Nanobody design against a secretion system C-terminal sorting domain

The target is a secretion system C-terminal sorting domain-containing protein from Prevotellaceae, possibly a single domain of it.

Target sequence: MRMPSATQVAADYEDRVVTVGISRYTGNVQVYVYDANGIVVGYTVSSISGSGTVTLDTSNLPQGDYTLCIILDNATYSGEFLI

Starting nanobody, numbered sequentially along the chain: EVQLLESGGGLVQAGDSLRLSCAASGRTGSINAVGWFRQAPGKEREFVAAIKLSRGITYYADSVKGRFTISRDNAKNTVYLQMNSLKPEDTAIYYCAAYLEIFAENLDDEDNYDYWGQGTQVTVSS

Modelled complex:
Amino acid sequence: MRMPSATQVAADYEDRVVTVGISRYTGNVQVYVYDANGIVVGYTVSSISGSGTVTLDTSNLPQGDYTLCIILDNATYSGEFLI
Amino acid sequence: EVQLLESGGGLVQAGDSLRLSCAASGRTGSINAVGWFRQAPGKEREFVAAIKLSRGITYYADSVKGRFTISRDNAKNTVYLQMNSLKPEDTAIYYCAAYLEIFAENLDDEDNYDYWGQGTQVTVSS
Repeated sequence: MRMPSATQVAADYEDRVVTVGISRYTGNVQVYVYDANGIVVGYTVSSISGSGTVTLDTSNLPQGDYTLCIILDNATYSGEFLI
Repeated sequence: EVQLLESGGGLVQAGDSLRLSCAASGRTGSINAVGWFRQAPGKEREFVAAIKLSRGITYYADSVKGRFTISRDNAKNTVYLQMNSLKPEDTAIYYCAAYLEIFAENLDDEDNYDYWGQGTQVTVSS
């Protein structure tokens, strides 16, 4: 078990939904999904106070490689996933 | 829930090859990487190889580079470990493991893997 002392960001993909979990953070959250060509195909913005979850529906996206990008006030996270 | 089943283990001679398979079932669309780890008797479990399923980027422990190749068949939900030029030191139980986090880093750290297979024995005699 890990005891984080700073902001944690985790994300998963299941059942055509990307779910982003954020803890130890208060501020704005921008979530982008890019296709294999670098085109933005999903976007949402939210606010988190302390901790929270942000979801993005991918039901209309074809099977393929995608990049998830999470922009916080002071950090950016990027990861790749399949649909 | 994800279930993983290793197969392909056995008893072989030094210099031989084996191919291990890791078949995934359940919510397989949630898997972002698959890793192989091994544990020899009396030793800690150690990283062998991993593959990110999105683009097929591969990672290897130094001890197996050039001899082992990890690959995937996403349509079959299966990851393979081709083990060539086997040595007695490769004798171990081999485990596959699934990594569900999209921000997959440190693929050699077993603590980051969410689901584990039961293992398959590989024994290499001299």

All structures and outcomes here come from computational prediction, and none is measured in an experiment.

Trial 1. The swaps G29S, S54V and F103L are together predicted to be neutral. In CDR1, Ser29 only grazes target Tyr13 and Leu82, as glycine does. In CDR2, Val54 gives up serine's hydrogen bond to target Asp65 but rests against Asp65, Glu80, Phe81 and Leu82. In CDR3, Leu103 keeps most of phenylalanine's largely hydrophobic surroundings, losing target Leu68 and Gly79. The swaps may be individually mild or may offset one another. The starting design remains the template.

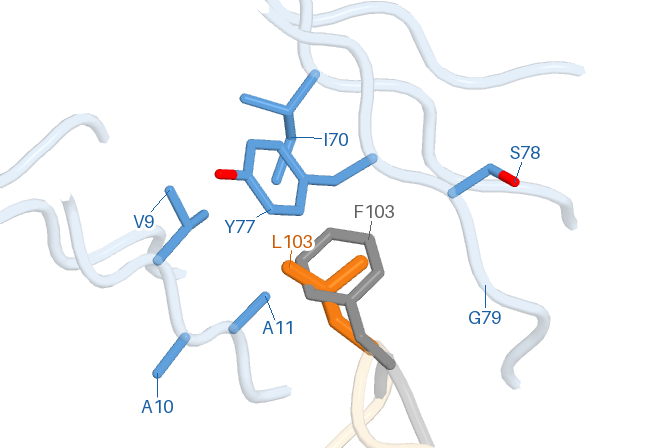
F103L beside target Val9, Ala11, Ile70 and Tyr77, with the old side chain gray, the new one orange and target residues blue. Each close-up shows one of several predicted models, with close polar atoms joined by dashes; the discussion ignores those that don't recur across predictions.

Trial 2. S30L is predicted to weaken binding sharply. The template's Ser30, in CDR1, hydrogen-bonds to the backbone of target Tyr13. Leucine's side chain cannot do this and may sit poorly beside polar backbone groups, though the variant has no reliable modelled placement to confirm that. Ser30 stays.

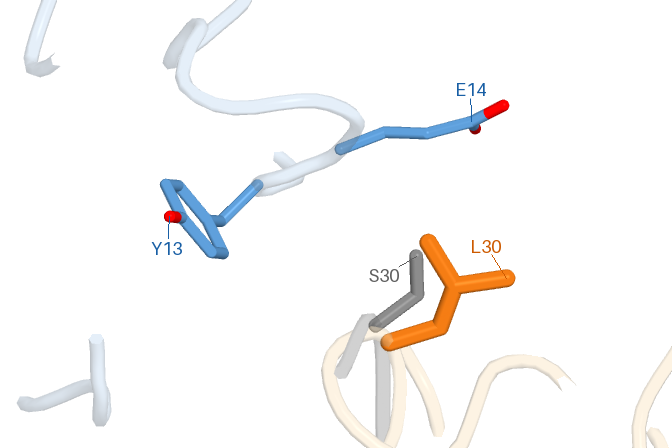
S30L near target Tyr13 and Glu14.

Trial 3. With S30D, predicted affinity is much lower, and the complex cannot be modelled with confidence. Aspartate replaces the hydroxyl that bonds to the backbone of target Tyr13 with a negative charge, close to the target's acidic Glu14 and Asp15. Repulsion is a plausible cause. The template is unchanged.

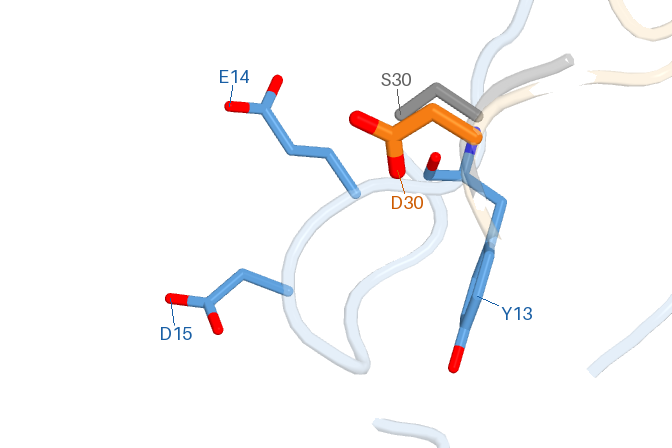
S30D near target Tyr13, Glu14 and Asp15.

Trial 4. The combination S54N, I102V and F103Y underperforms badly in silico. In the template, CDR3's Ile102 pairs backbone to backbone with target Ala11 and lies against Ala11, Asp12, Tyr13, Leu68, Gly79 and Phe81. Valine offers less carbon to fill that site, Tyr103 brings a hydroxyl to a mostly nonpolar patch, and Asn54 lengthens the side chain that bonds to target Asp65. No dependable structure emerges, so the blame cannot be apportioned. The swaps are dropped.

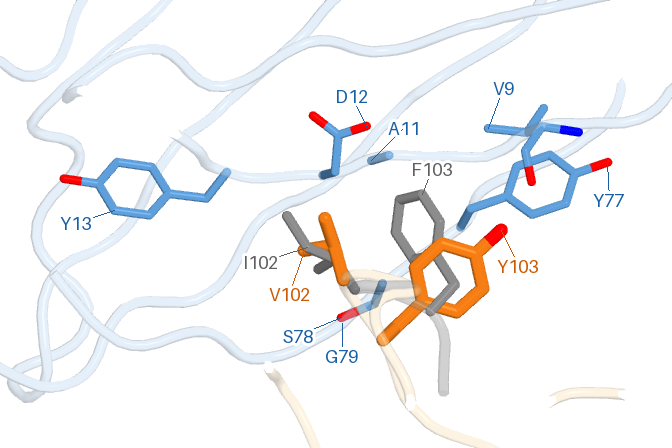
F103Y and I102V laid onto the template's pose, with target Val9, Ala11, Tyr13, Tyr77 and Gly79.

Trial 5. S30G is predicted to be neutral. Glycine loses the hydrogen bond to the backbone of target Tyr13 and only brushes that residue. The bond therefore appears dispensable, which suggests that leucine and aspartate suffer more from what they introduce than from what they remove. The template keeps Ser30.

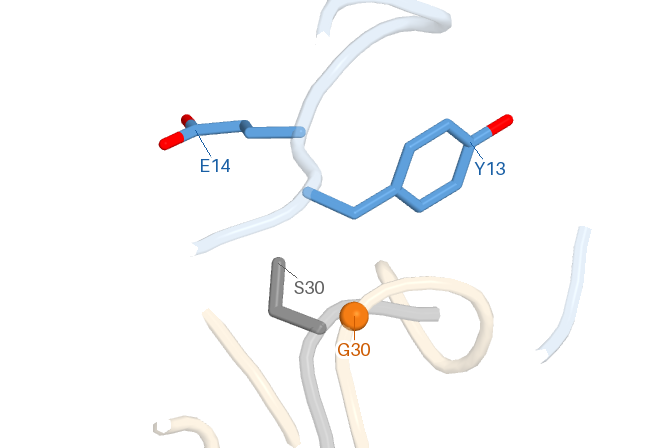
S30G beside target Tyr13 and Glu14.

Trial 6. F103I is predicted to be beneficial. Phenylalanine spreads across target Val9, Ala10, Ala11, Leu68, Ile70, Tyr77, Ser78 and Gly79, whereas isoleucine touches only Ile70, Tyr77 and Ser78. Elsewhere, binder Arg27 in CDR1 adds a salt bridge to target Asp15 alongside its existing one to Glu14. A compact, branched side chain may let the nanobody settle more favorably on the target's strands, despite covering less surface itself. This variant becomes the template.

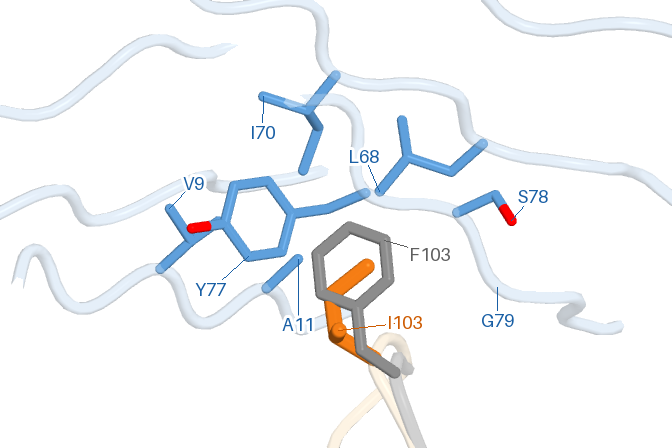
F103I among target Val9, Ala11, Leu68, Ile70, Tyr77 and Ser78.

Trial 7. The predicted effect of R55V is strongly negative. Arg55, in CDR2, lies along target Glu80 and forms a salt bridge with it. Valine has neither the reach nor the charge to do so, and the model no longer places the nanobody convincingly. As a lone swap, this is good evidence that the arginine matters, probably through that charge pair. Arg55 is retained.

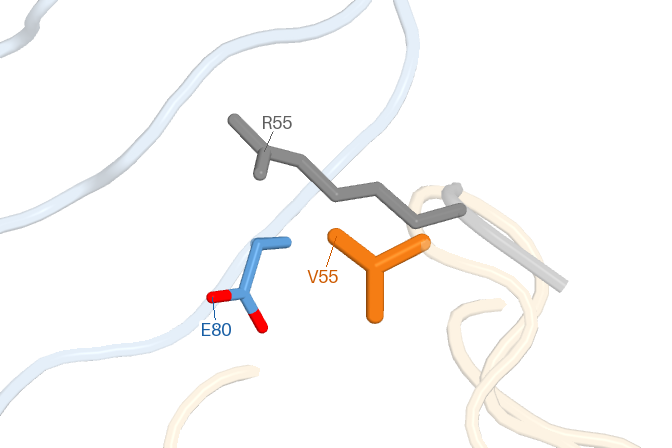
R55V next to target Glu80.

Trial 8. Applied together, R27L, S54G and L100T are predicted to be highly deleterious. Leu27 cannot make arginine's salt bridges to target Glu14 and Asp15, and Gly54 has no hydroxyl for target Asp65. Leu100, in CDR3, has only marginal contact with target Ala11 and Asp12 in the template. The missing polar interactions are the likelier cause, but the variant's binding geometry is uncertain and no swap is tested alone. None is kept.

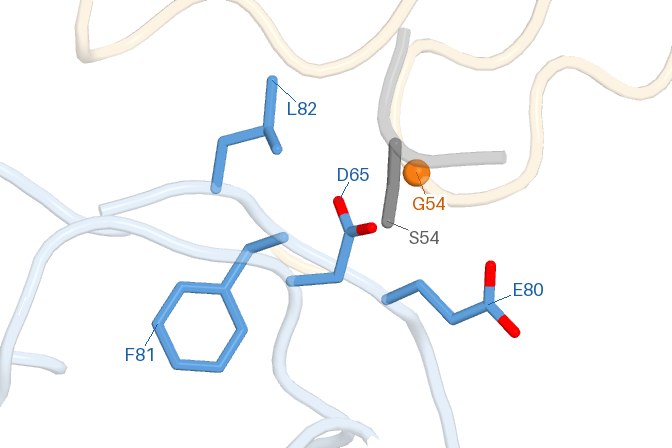
S54G overlaid on the template's pose, with target Asp65, Glu80, Phe81 and Leu82.

Trial 9. I103Y lowers predicted affinity steeply and leaves no trustworthy model of the complex. Isoleucine sits against target Ile70, Tyr77 and Ser78. Since phenylalanine is accommodated here in the starting design, the ring alone is an unlikely explanation, and tyrosine's hydroxyl may be crowded or buried without a partner. Tyr103 could also have contributed to the result of trial 4. Ile103 stays.

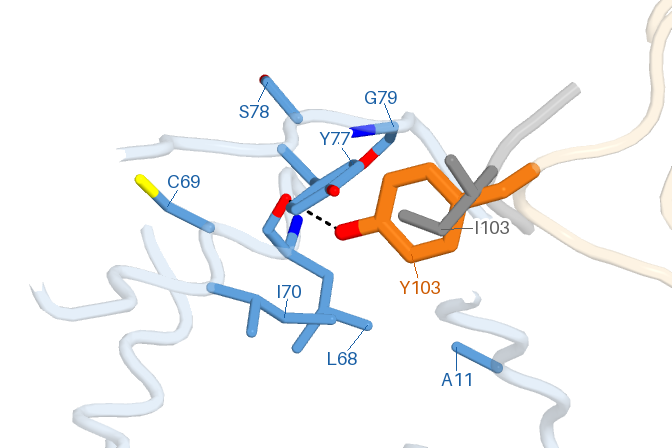
I103Y among target Ala11, Leu68, Ile70, Tyr77 and Gly79.

Trial 10. A variant carrying S30R, V34M and N112G outperforms the template in silico. Arg30 trades serine's hydrogen bond to the Tyr13 backbone for packing and a salt bridge with target Glu14. A positive charge suits this acidic stretch, and arginine's fit argues against size alone as the trouble with Leu30. Binder positions 34 in CDR1 and 112 in CDR3 make no persistent target contact before or after. Arg30 is the most visible explanation, although indirect effects of the other swaps cannot be excluded. All three enter the template.

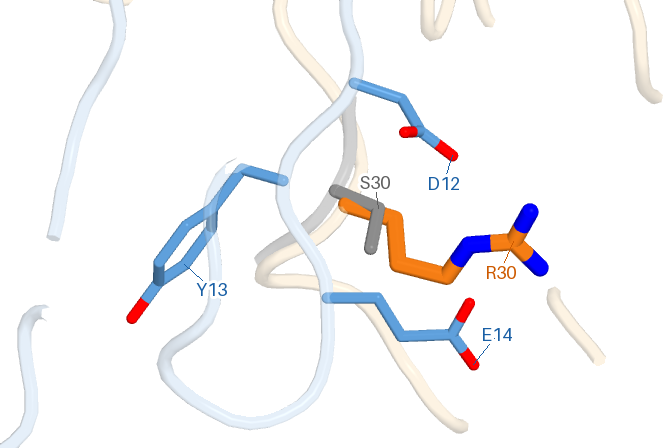
S30R beside target Asp12, Tyr13 and Glu14.

Trial 11. R30S, I103F and G112N are jointly predicted to weaken binding substantially. They restore the starting sequence except for Met34. Ser30 returns to the backbone of target Tyr13, giving up the salt bridge to Glu14, Phe103 regains its broad footprint, and Asn112 stays clear of the target. The result agrees with trials 6 and 10 and suggests that Met34 alone cannot sustain the gains. The template is left as it is.

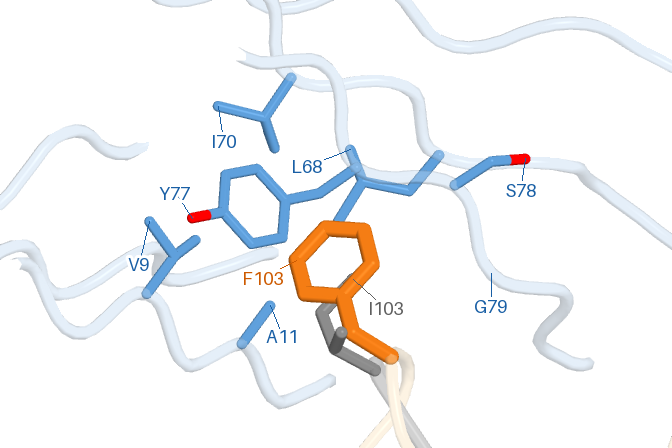
I103F among target Val9, Ala11, Leu68, Ile70 and Tyr77.

Trial 12. For the CDR2 swaps L53H, S54D and R55L, the predicted effect is heavily negative, with no credible docked arrangement. The template's Leu53 just skims target Leu82. Asp54 puts a negative charge where serine meets target Asp65 and Glu80, while Leu55 removes the positive charge that pairs with Glu80. Both changes look electrostatically unfavorable, and trial 7 suggests that losing Arg55 could be enough. The set is discarded.

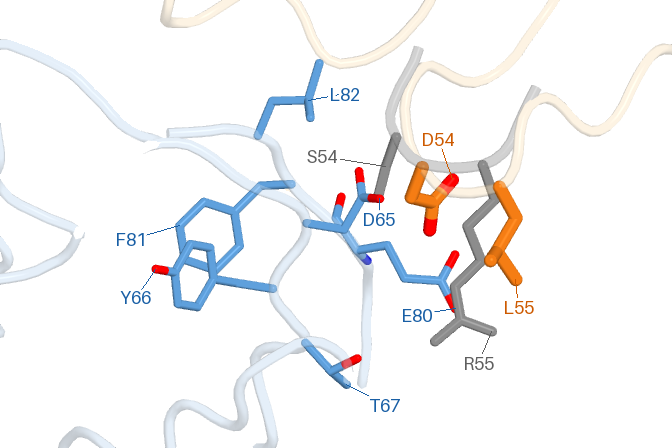
S54D and R55L superimposed on the template's pose, with target Asp65, Thr67, Glu80 and Phe81.

Trial 13. G29D is predicted to strengthen binding. Glycine makes only glancing contact with target Tyr13, whereas Asp29 rests against it and hydrogen-bonds to the backbone of Asp15, in a target loop. A carboxylate is a good acceptor for a backbone amide, and the binder's nearby Arg27 and Arg30 may offset its charge. The contrast with S30D suggests that an acid can suit this acidic region if it has a specific partner. Asp29 joins the template.

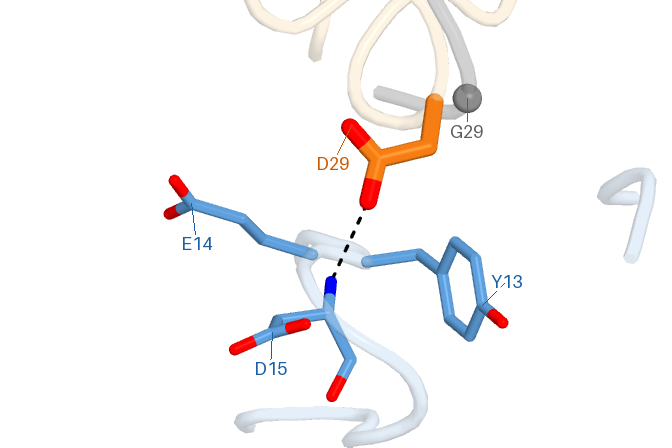
G29D beside target Tyr13, Glu14 and Asp15.

Trial 14. The combined effect of I57T, E105D and D111E is predicted to be neutral. Thr57 in CDR2 comes into faint contact with target Glu80, and binder Lys52 now leans on that residue too. The CDR3 swaps preserve charge at positions that have no lasting contact with the target. These peripheral changes seem to matter little and are not carried forward.

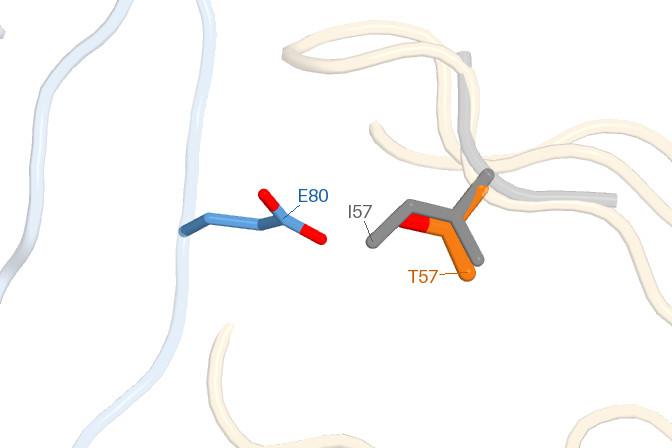
I57T near target Glu80.

Trial 15. With R27Y, N32I and L100M, predicted affinity is far lower. Tyr27 disengages from the target, forfeiting arginine's salt bridges to Glu14 and Asp15. In CDR1, Ile32 presses on target Phe81, which asparagine only skirts, while Met100 remains as marginal as leucine. Binder Asp29 also loses its bond to the Asp15 backbone, and Arg55 its contact with target Asp65. The added hydrophobic contact apparently cannot make up for these losses. Losing Arg27 is a likely contributor, as in trial 8, though it is not isolated. The template stands.

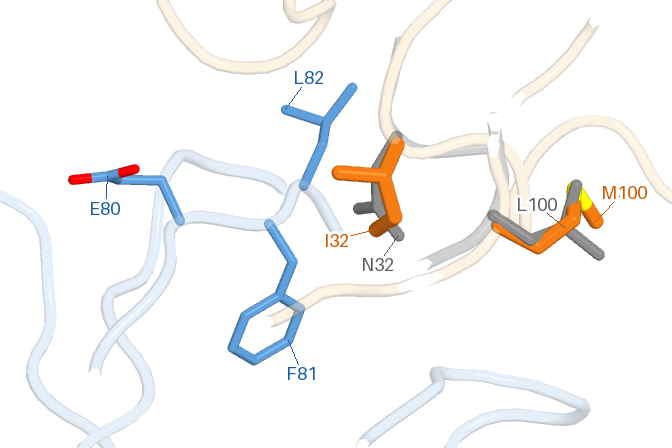
N32I and L100M, with target Glu80, Phe81 and Leu82.

Trial 16. R30H, N32T and K52L together are predicted to be severely deleterious. Histidine is shorter than arginine and mostly uncharged, so it is unlikely to preserve the salt bridge to target Glu14. The template's Asn32 lightly touches target Glu80, Phe81 and Leu82, and Lys52 lightly touches Glu80. Removing positive charge near both glutamates may be responsible, but the modelled complex is too uncertain to tell. The template is kept.

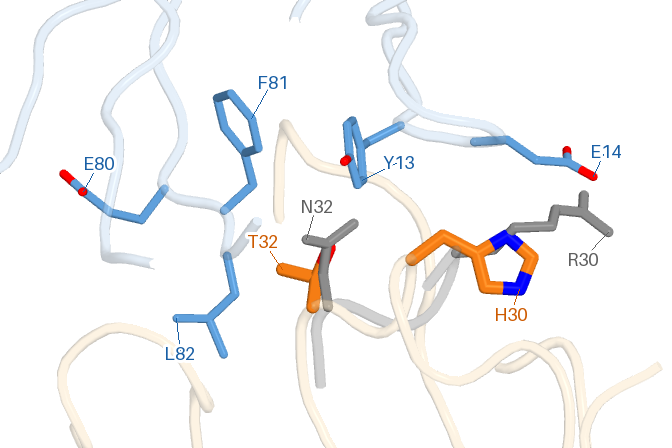
R30H and N32T, with target Tyr13, Glu14, Glu80, Phe81 and Leu82.

The best design overall is the template from trial 13, carrying G29D, S30R, V34M, F103I and N112G. It far outperforms the starting nanobody in silico, and its interface is predicted with moderate confidence.

Final sequence: EVQLLESGGGLVQAGDSLRLSCAASGRTDRINAMGWFRQAPGKEREFVAAIKLSRGITYYADSVKGRFTISRDNAKNTVYLQMNSLKPEDTAIYYCAAYLEIIAENLDDEDGYDYWGQGTQVTVSS

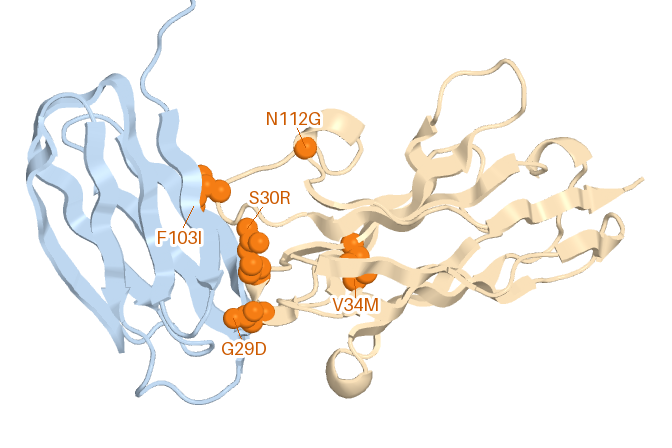
The final complex, with the target pale blue, the binder pale orange and side chains that differ from the start shown as orange spheres.

The predictions favor a binder that covers a hydrophobic patch on the target's strands and matches the acidic residues on either side. In CDR3, Glu101 and Ile102 hydrogen-bond to the backbone of target Ala11, and Ile102 fills the space by Tyr13, Leu68 and Phe81, though neither is varied alone. Position 103 does best with a compact aliphatic side chain, isoleucine, against target Ile70, Tyr77 and Ser78.

In CDR1, the favored arrangement has Arg27 and Arg30 pairing with target Glu14, Arg27 also reaching Asp15, and Asp29 bonding to the Asp15 backbone. In CDR2, it has Arg55 pairing with target Glu80 and a small, uncharged Ser54 bonding to Asp65 and the Phe81 backbone, with valine tolerated there in one combination.

The predictions disfavor removing these arginines, with the clearest evidence at position 55, and they disfavor leucine or aspartate at position 30 and tyrosine at position 103. Across these trials, well-placed charges and a close fit appear to count for more than a broader footprint.